The site on this target, a minor tail protein from an unclassified Caudoviricetes virus, posed a problem of mixed chemistry. A binder had to cover methionines on a helix and tryptophans on nearby strands while also accommodating charged side chains and exposed backbone.

Target sequence: MAESLPDGWRIEAEFDPGVAVIDGHYRYHAYRWATWTEKKWFREPVTKTGWIRAGYSSRFRDETVAWVQDTAKMMGGTG

Starting binder, a 117-residue nanobody: QVQLQESGGGLVQAGGSLRLSCAASGSTDNLVIMGWYRQAPGKQRELVAVITLRYTGYADSVKGRFTISRDNAKNTVYLQMDSLRPEDTAVYYCNALLETPTLQDYWGQGTQVTVSS

Residues are numbered sequentially along each chain, without an antibody numbering scheme. Every structure and binding outcome described here was computed rather than measured. Each candidate carried one or two replacements in the template, meaning the best binder design up to that point.

## Val32Thr

The Val32Thr candidate was predicted to bind the target far more avidly than the starting template. In CDR1, threonine lay against the target's Met74 and Met75, as valine had. Elsewhere, binder Leu53 reached target Met74, binder Leu97 met target Trp9, and binder Asp105 gained a hydrogen bond to the backbone of target Thr35. Exchanging a methyl for a hydroxyl may have let the interface settle differently, though the local contacts did not explain the gain. This candidate became the template.

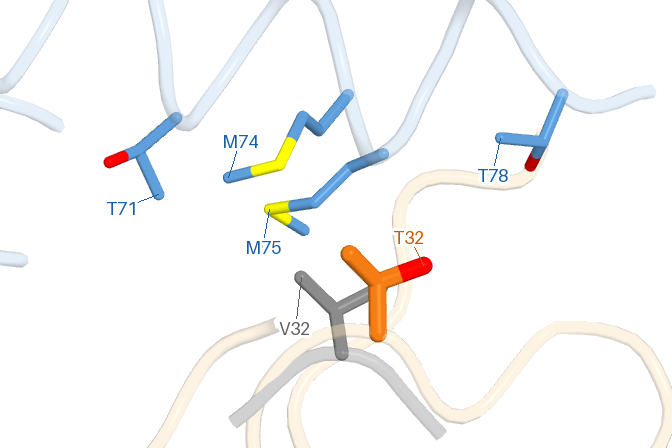
Val32Thr, with the old side chain in gray, the new one in orange, and target Thr71, Met74, Met75 and Thr78 in blue. These views use one predicted model apiece and draw its polar contacts as dashes; the discussion ignores those that don't recur across predictions.

## Thr32Phe

The computed binding verdict on Thr32Phe was a large decline. The ring kept both methionine contacts and added target Thr71, and binder Thr100 formed a backbone hydrogen bond with target Met75. However, binder Tyr37 lost its hydrogen bond to target Arg32, while binder Ile33 and Leu53 parted from target Met75 and Met74, respectively. The extra bulk probably disturbed the surrounding fit.

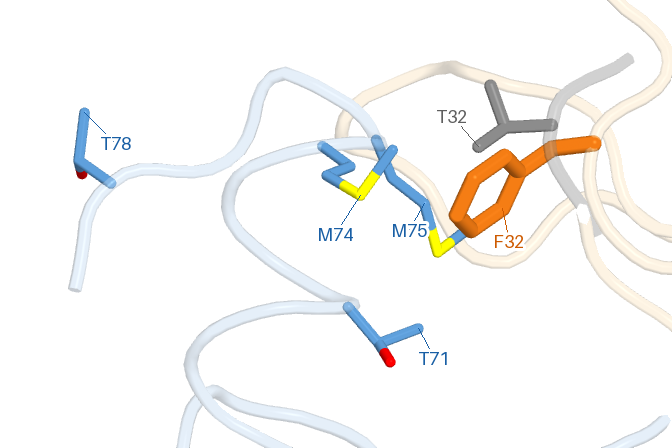
Thr32Phe beside target Thr71, Met74, Met75 and Thr78.

## Val50Phe + Leu98Glu

Against the template, Val50Phe + Leu98Glu was modelled to bind much more weakly. Val50 in CDR2 had rested on target Gly55, while Leu98 in CDR3 had only grazed target Met75. The candidate could not be placed reliably on the target. A ring may have been too large so near the target backbone, but the new charge could also have contributed.

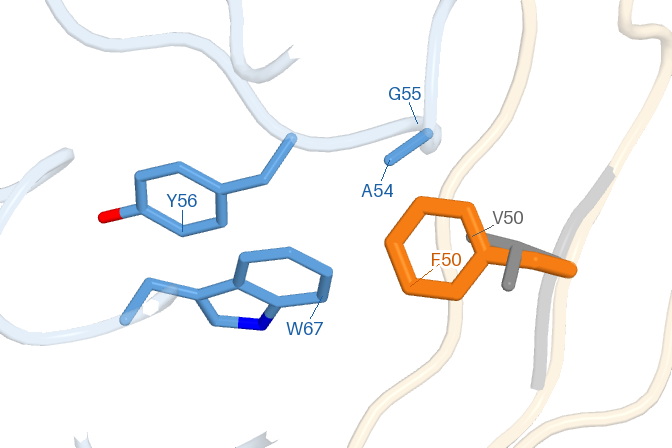
Val50Phe, laid onto the template's pose, with target Ala54, Gly55, Tyr56 and Trp67.

## Tyr55Asp

Tyr55Asp was expected to bind far less avidly than the template. This CDR2 tyrosine had hydrogen-bonded to the backbone of target Gly55 and leaned on target Tyr56 and Trp67. With aspartate, no dependable binding arrangement emerged. A short, charged side chain was presumably a poor partner for those aromatic rings.

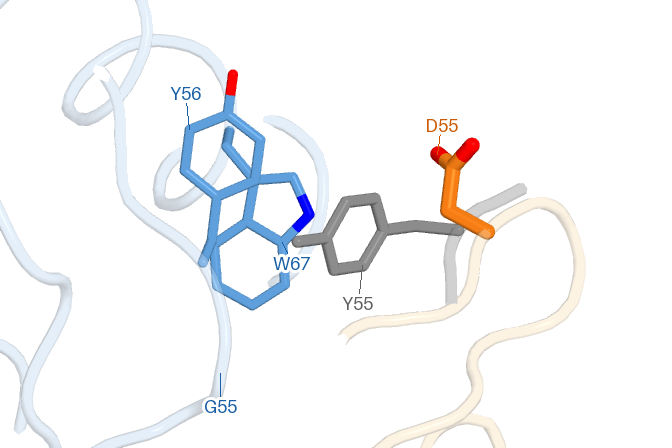
Tyr55Asp, superimposed on the template's pose, with target Gly55, Tyr56 and Trp67.

## Ile33Pro + Asp105Phe

For Ile33Pro + Asp105Phe, predicted binding worsened sharply. Ile33 in CDR1 had touched target Thr71 and Met75. Asp105 in CDR3 had made a salt bridge to target Arg32, contact with Ala34 and a hydrogen bond to the Thr35 backbone. The candidate's placement was uncertain. Proline restricts the backbone and phenylalanine cannot form a salt bridge, so either could have been responsible.

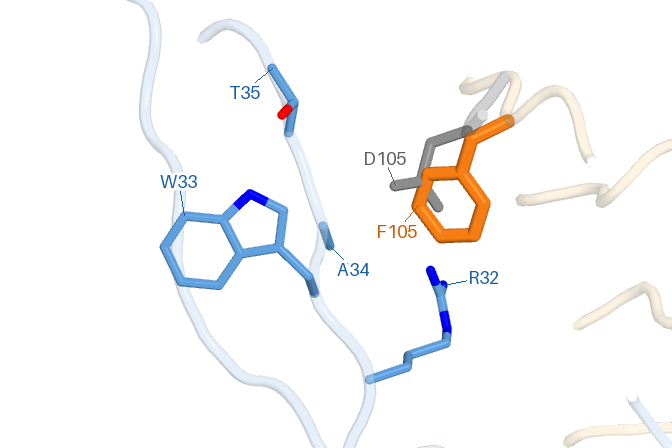
Asp105Phe, overlaid on the template's pose, with target Arg32, Ala34 and Thr35.

## Leu97Gln

Relative to the template, Leu97Gln was computed to bind much more weakly. Leu97 in CDR3 had nestled among the target's Trp9, Arg32 and Met75, and its replacement left no trustworthy model of the complex. Burying a polar amide in this largely nonpolar spot probably cost hydration without enough in return.

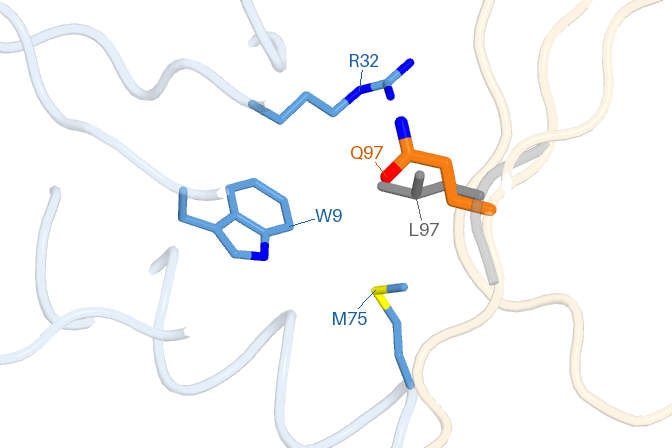
Leu97Gln, laid onto the template's pose, with target Trp9, Arg32 and Met75.

## Tyr55Ser + Asp105Gly

The Tyr55Ser + Asp105Gly candidate was predicted to bind far less avidly than the template. It gave up both the ring that had met target Tyr56 and Trp67 and the carboxylate that had paired with target Arg32. No reliable pose was found, and the effects of the two losses could not be separated.

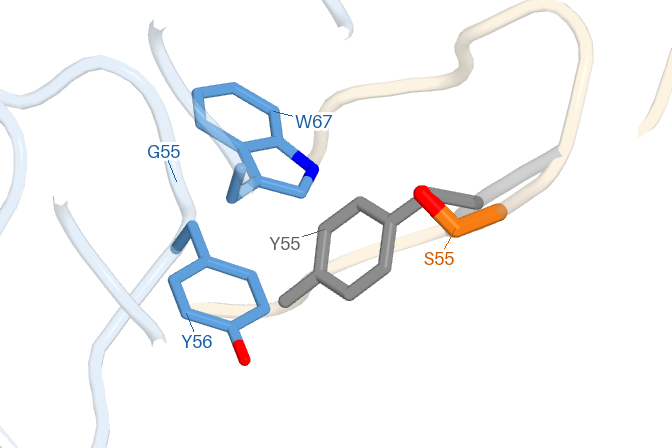
Tyr55Ser, overlaid on the template's pose, with target Gly55, Tyr56 and Trp67.

## Arg54Trp + Asp105Ile

The verdict on Arg54Trp + Asp105Ile was a steep fall in modelled binding. Arg54 in CDR2 had formed a salt bridge with target Asp70 and lain along Met74, while binder Asp105 had paired with target Arg32. Neither hydrophobic replacement could supply an ion pair, which may explain why the candidate had no well-defined position on the target.

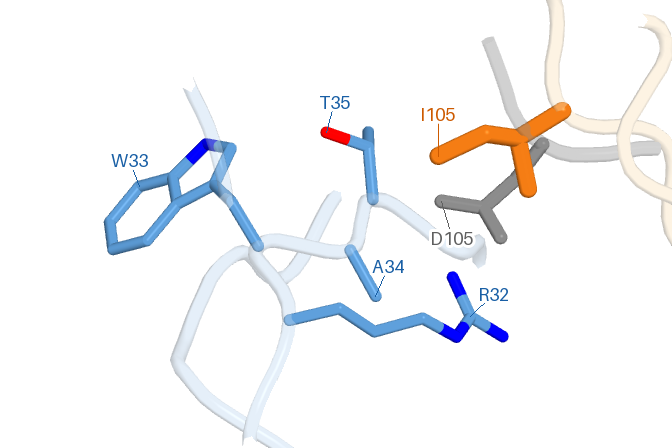
Asp105Ile, superimposed on the template's pose, with target Arg32, Ala34 and Thr35.

## Thr32Gln

Compared with the template, Thr32Gln was expected to bind more weakly. Glutamine kept contact with target Met75 but lost Met74, and the salt bridge from binder Asp60 to target Arg27 disappeared. Together with the valine and phenylalanine results, this suggested that the position favored compactness and polarity in combination.

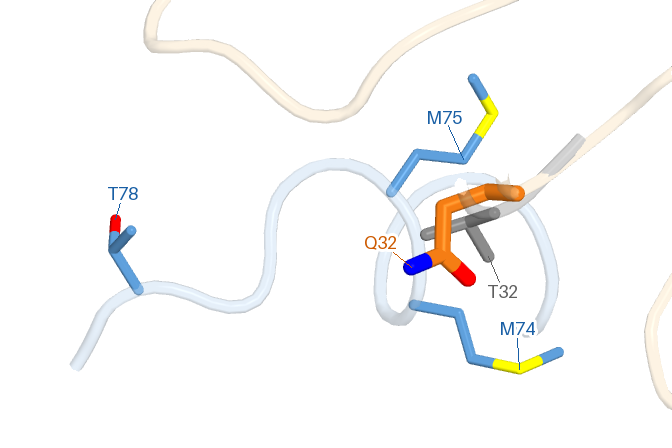
Thr32Gln beside target Met74, Met75 and Thr78.

## Ile33Phe + Leu98Ile

Ile33Phe + Leu98Ile was predicted to bind more avidly than the template. Binder Phe33 retained target Thr71 and Met75 and also reached Trp9, whereas binder residue 98 still only brushed target Met75. Binder Thr52 gained target Met74, although binder Thr32 and Leu103 lost target Met75 and binder Leu47 lost target Gly55. A ring spanning helix and strand was a plausible source of the gain, but neither replacement was tested alone. Both were carried into the new template.

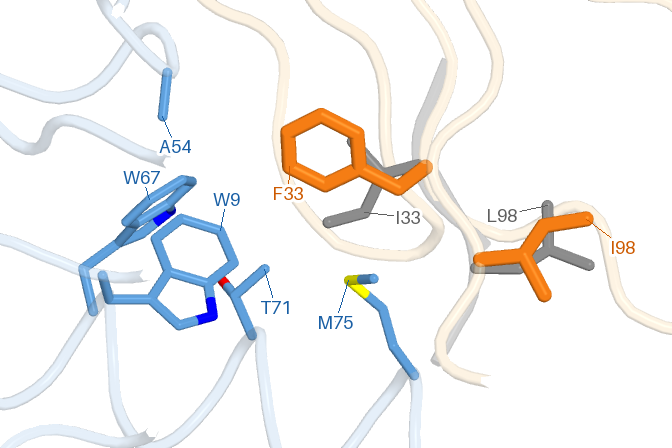
Ile33Phe + Leu98Ile with target Trp9, Ala54, Trp67, Thr71 and Met75.

## Ile98Arg

With Ile98Arg, computed binding held about steady. Isoleucine had scarcely reached target Met75, and arginine made no lasting contact, so this peripheral position apparently had room for a charge. Binder Leu47 regained target Gly55, binder Phe33 lost target Trp9, and binder Lys63 approached the similarly charged target Arg27. The template kept Ile98.

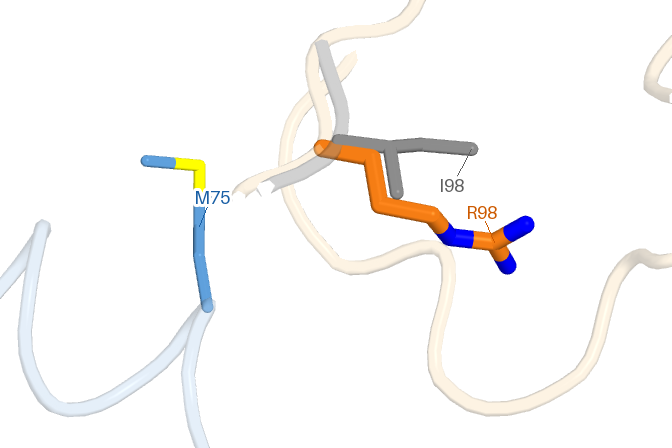
Ile98Arg with target Met75.

## Asp105Ser

Against the template, Asp105Ser was modelled to bind much more weakly. Aspartate had engaged target Arg32, Ala34 and the Thr35 backbone, and with serine the complex could not be modelled with confidence. This single replacement suggested that a small polar group was not enough where a carboxylate had faced the arginine.

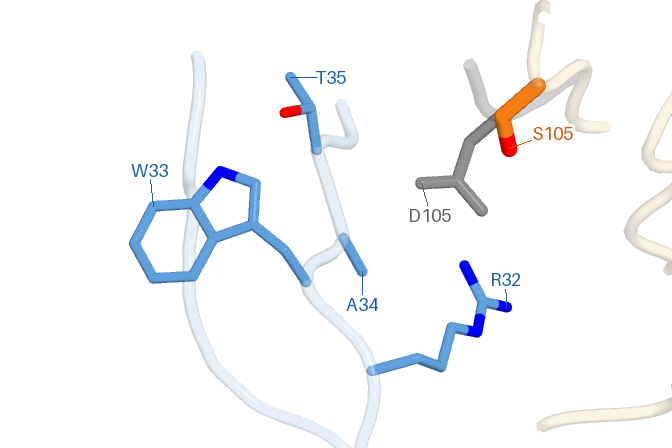
Asp105Ser, laid onto the template's pose, with target Arg32, Ala34 and Thr35.

## Phe33His + Tyr55His

Phe33His + Tyr55His was expected to bind far less avidly than the template. Binder Phe33 had covered target Trp9, Thr71 and Met75, and binder Tyr55 had met target Gly55, Tyr56 and Trp67. No convincing pose remained. Histidine, although aromatic, may have been too small or too polar at one or both positions.

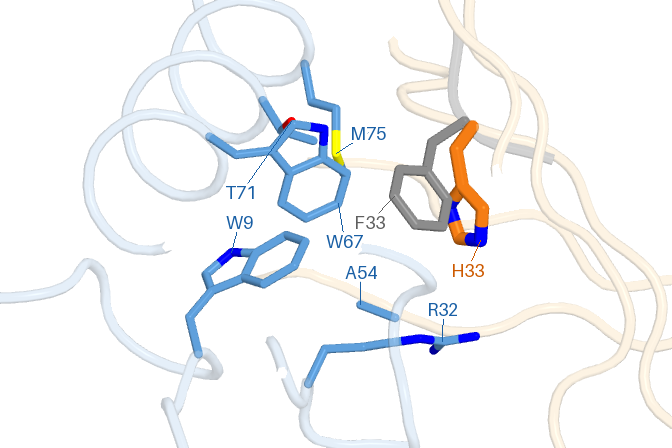
Phe33His, overlaid on the template's pose, with target residues including Trp9, Thr71 and Met75.

## Leu97Met + Ile98Leu

The verdict on Leu97Met + Ile98Leu was a decline in predicted binding. Methionine touched the same target residues as leucine, namely Trp9, Arg32 and Met75, and binder residue 98 stayed marginal. Binder Phe33 and Leu103 both lost target Trp9, with Phe33 picking up target Arg32 and Ala54. The pair seemed to rearrange the packing around that tryptophan, though neither replacement could be singled out.

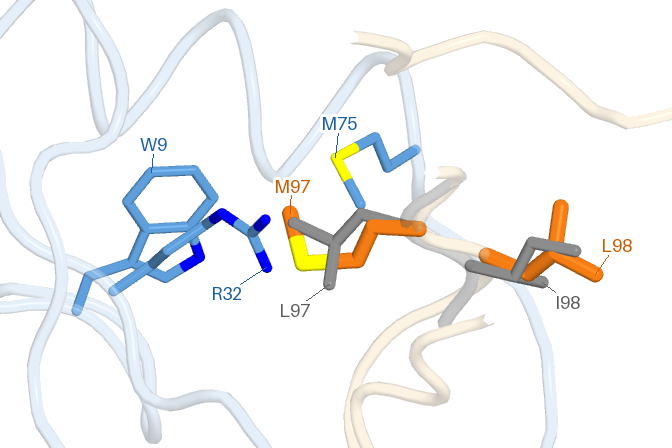
Leu97Met + Ile98Leu with target Trp9, Arg32 and Met75.

## Glu99Phe + Asp105Glu

Relative to the template, Glu99Phe + Asp105Glu was computed to bind more weakly. In CDR3, Phe99 settled onto target Met75 and Gly76, which Glu99 had only skimmed, and Glu105 preserved aspartate's contacts, including the salt bridge. However, binder Phe33 and Leu97 lost target Trp9, and binder Leu103 lost target Gly8. Either larger side chain might have shifted the loop.

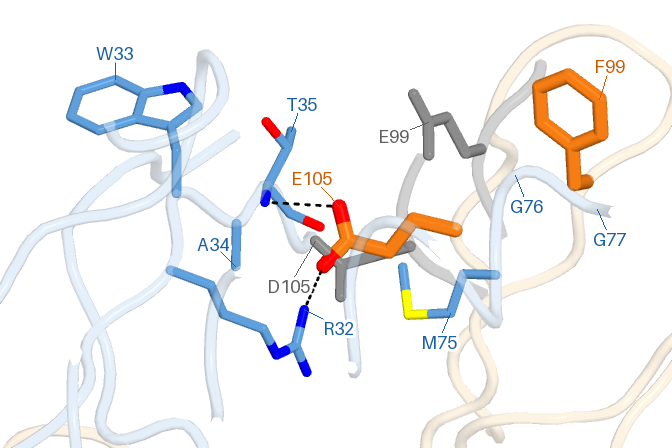
Glu99Phe + Asp105Glu with target residues including Arg32, Thr35, Met75 and Gly76.

## Val50Ile + Asp105Tyr

The Val50Ile + Asp105Tyr candidate was predicted to bind far less avidly than the template. Isoleucine added bulk where valine had met target Gly55, and tyrosine removed the charge that had faced target Arg32. Its position on the target was unresolved. The result matched other losses of that carboxylate, although a contribution from isoleucine could not be excluded.

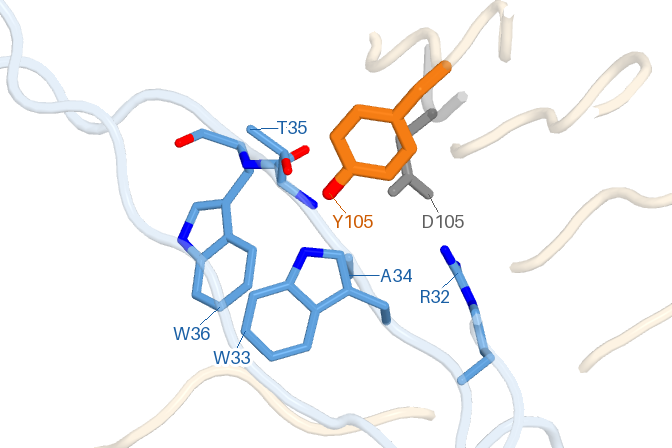
Asp105Tyr, superimposed on the template's pose, with target Arg32 through Trp36.

## The resulting design

The best design was Val32Thr + Ile33Phe + Leu98Ile. It had a confidently modelled interface and was predicted to bind far better than the starting nanobody.

Final sequence: QVQLQESGGGLVQAGGSLRLSCAASGSTDNLTFMGWYRQAPGKQRELVAVITLRYTGYADSVKGRFTISRDNAKNTVYLQMDSLRPEDTAVYYCNALIETPTLQDYWGQGTQVTVSS

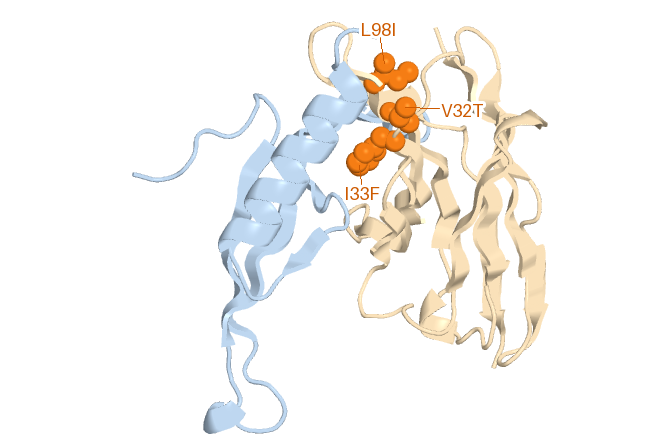
The whole final complex, with the target in pale blue, the binder in pale orange, and the side chains changed by Val32Thr + Ile33Phe + Leu98Ile as orange spheres.

The predictions favored hydrophobic packing around target Trp9 and Met75, supplied by binder Phe33 and Leu97, with Leu103 also on the tryptophan. They favored compact, polar threonine at binder position 32 beside target Met74, tyrosine at 55 against target Tyr56 and Trp67, and aspartate at 105 facing target Arg32. Binder Tyr37 and Asn95 also hydrogen-bonded to that arginine, binder Trp107 lay on target Trp36 and Ile52, and binder Arg54 and Asp60 paired with target Asp70 and Arg27, though none of these supporting residues was varied alone.

In the binder, the predictions argued against larger side chains at 32, a polar amide at 97, a short acid at 55 and any loss of negative charge at 105. Enlarging Val50 was suspect but was tried only alongside other replacements. Added contacts did not help when established ones around target Arg32 or Trp9 were lost.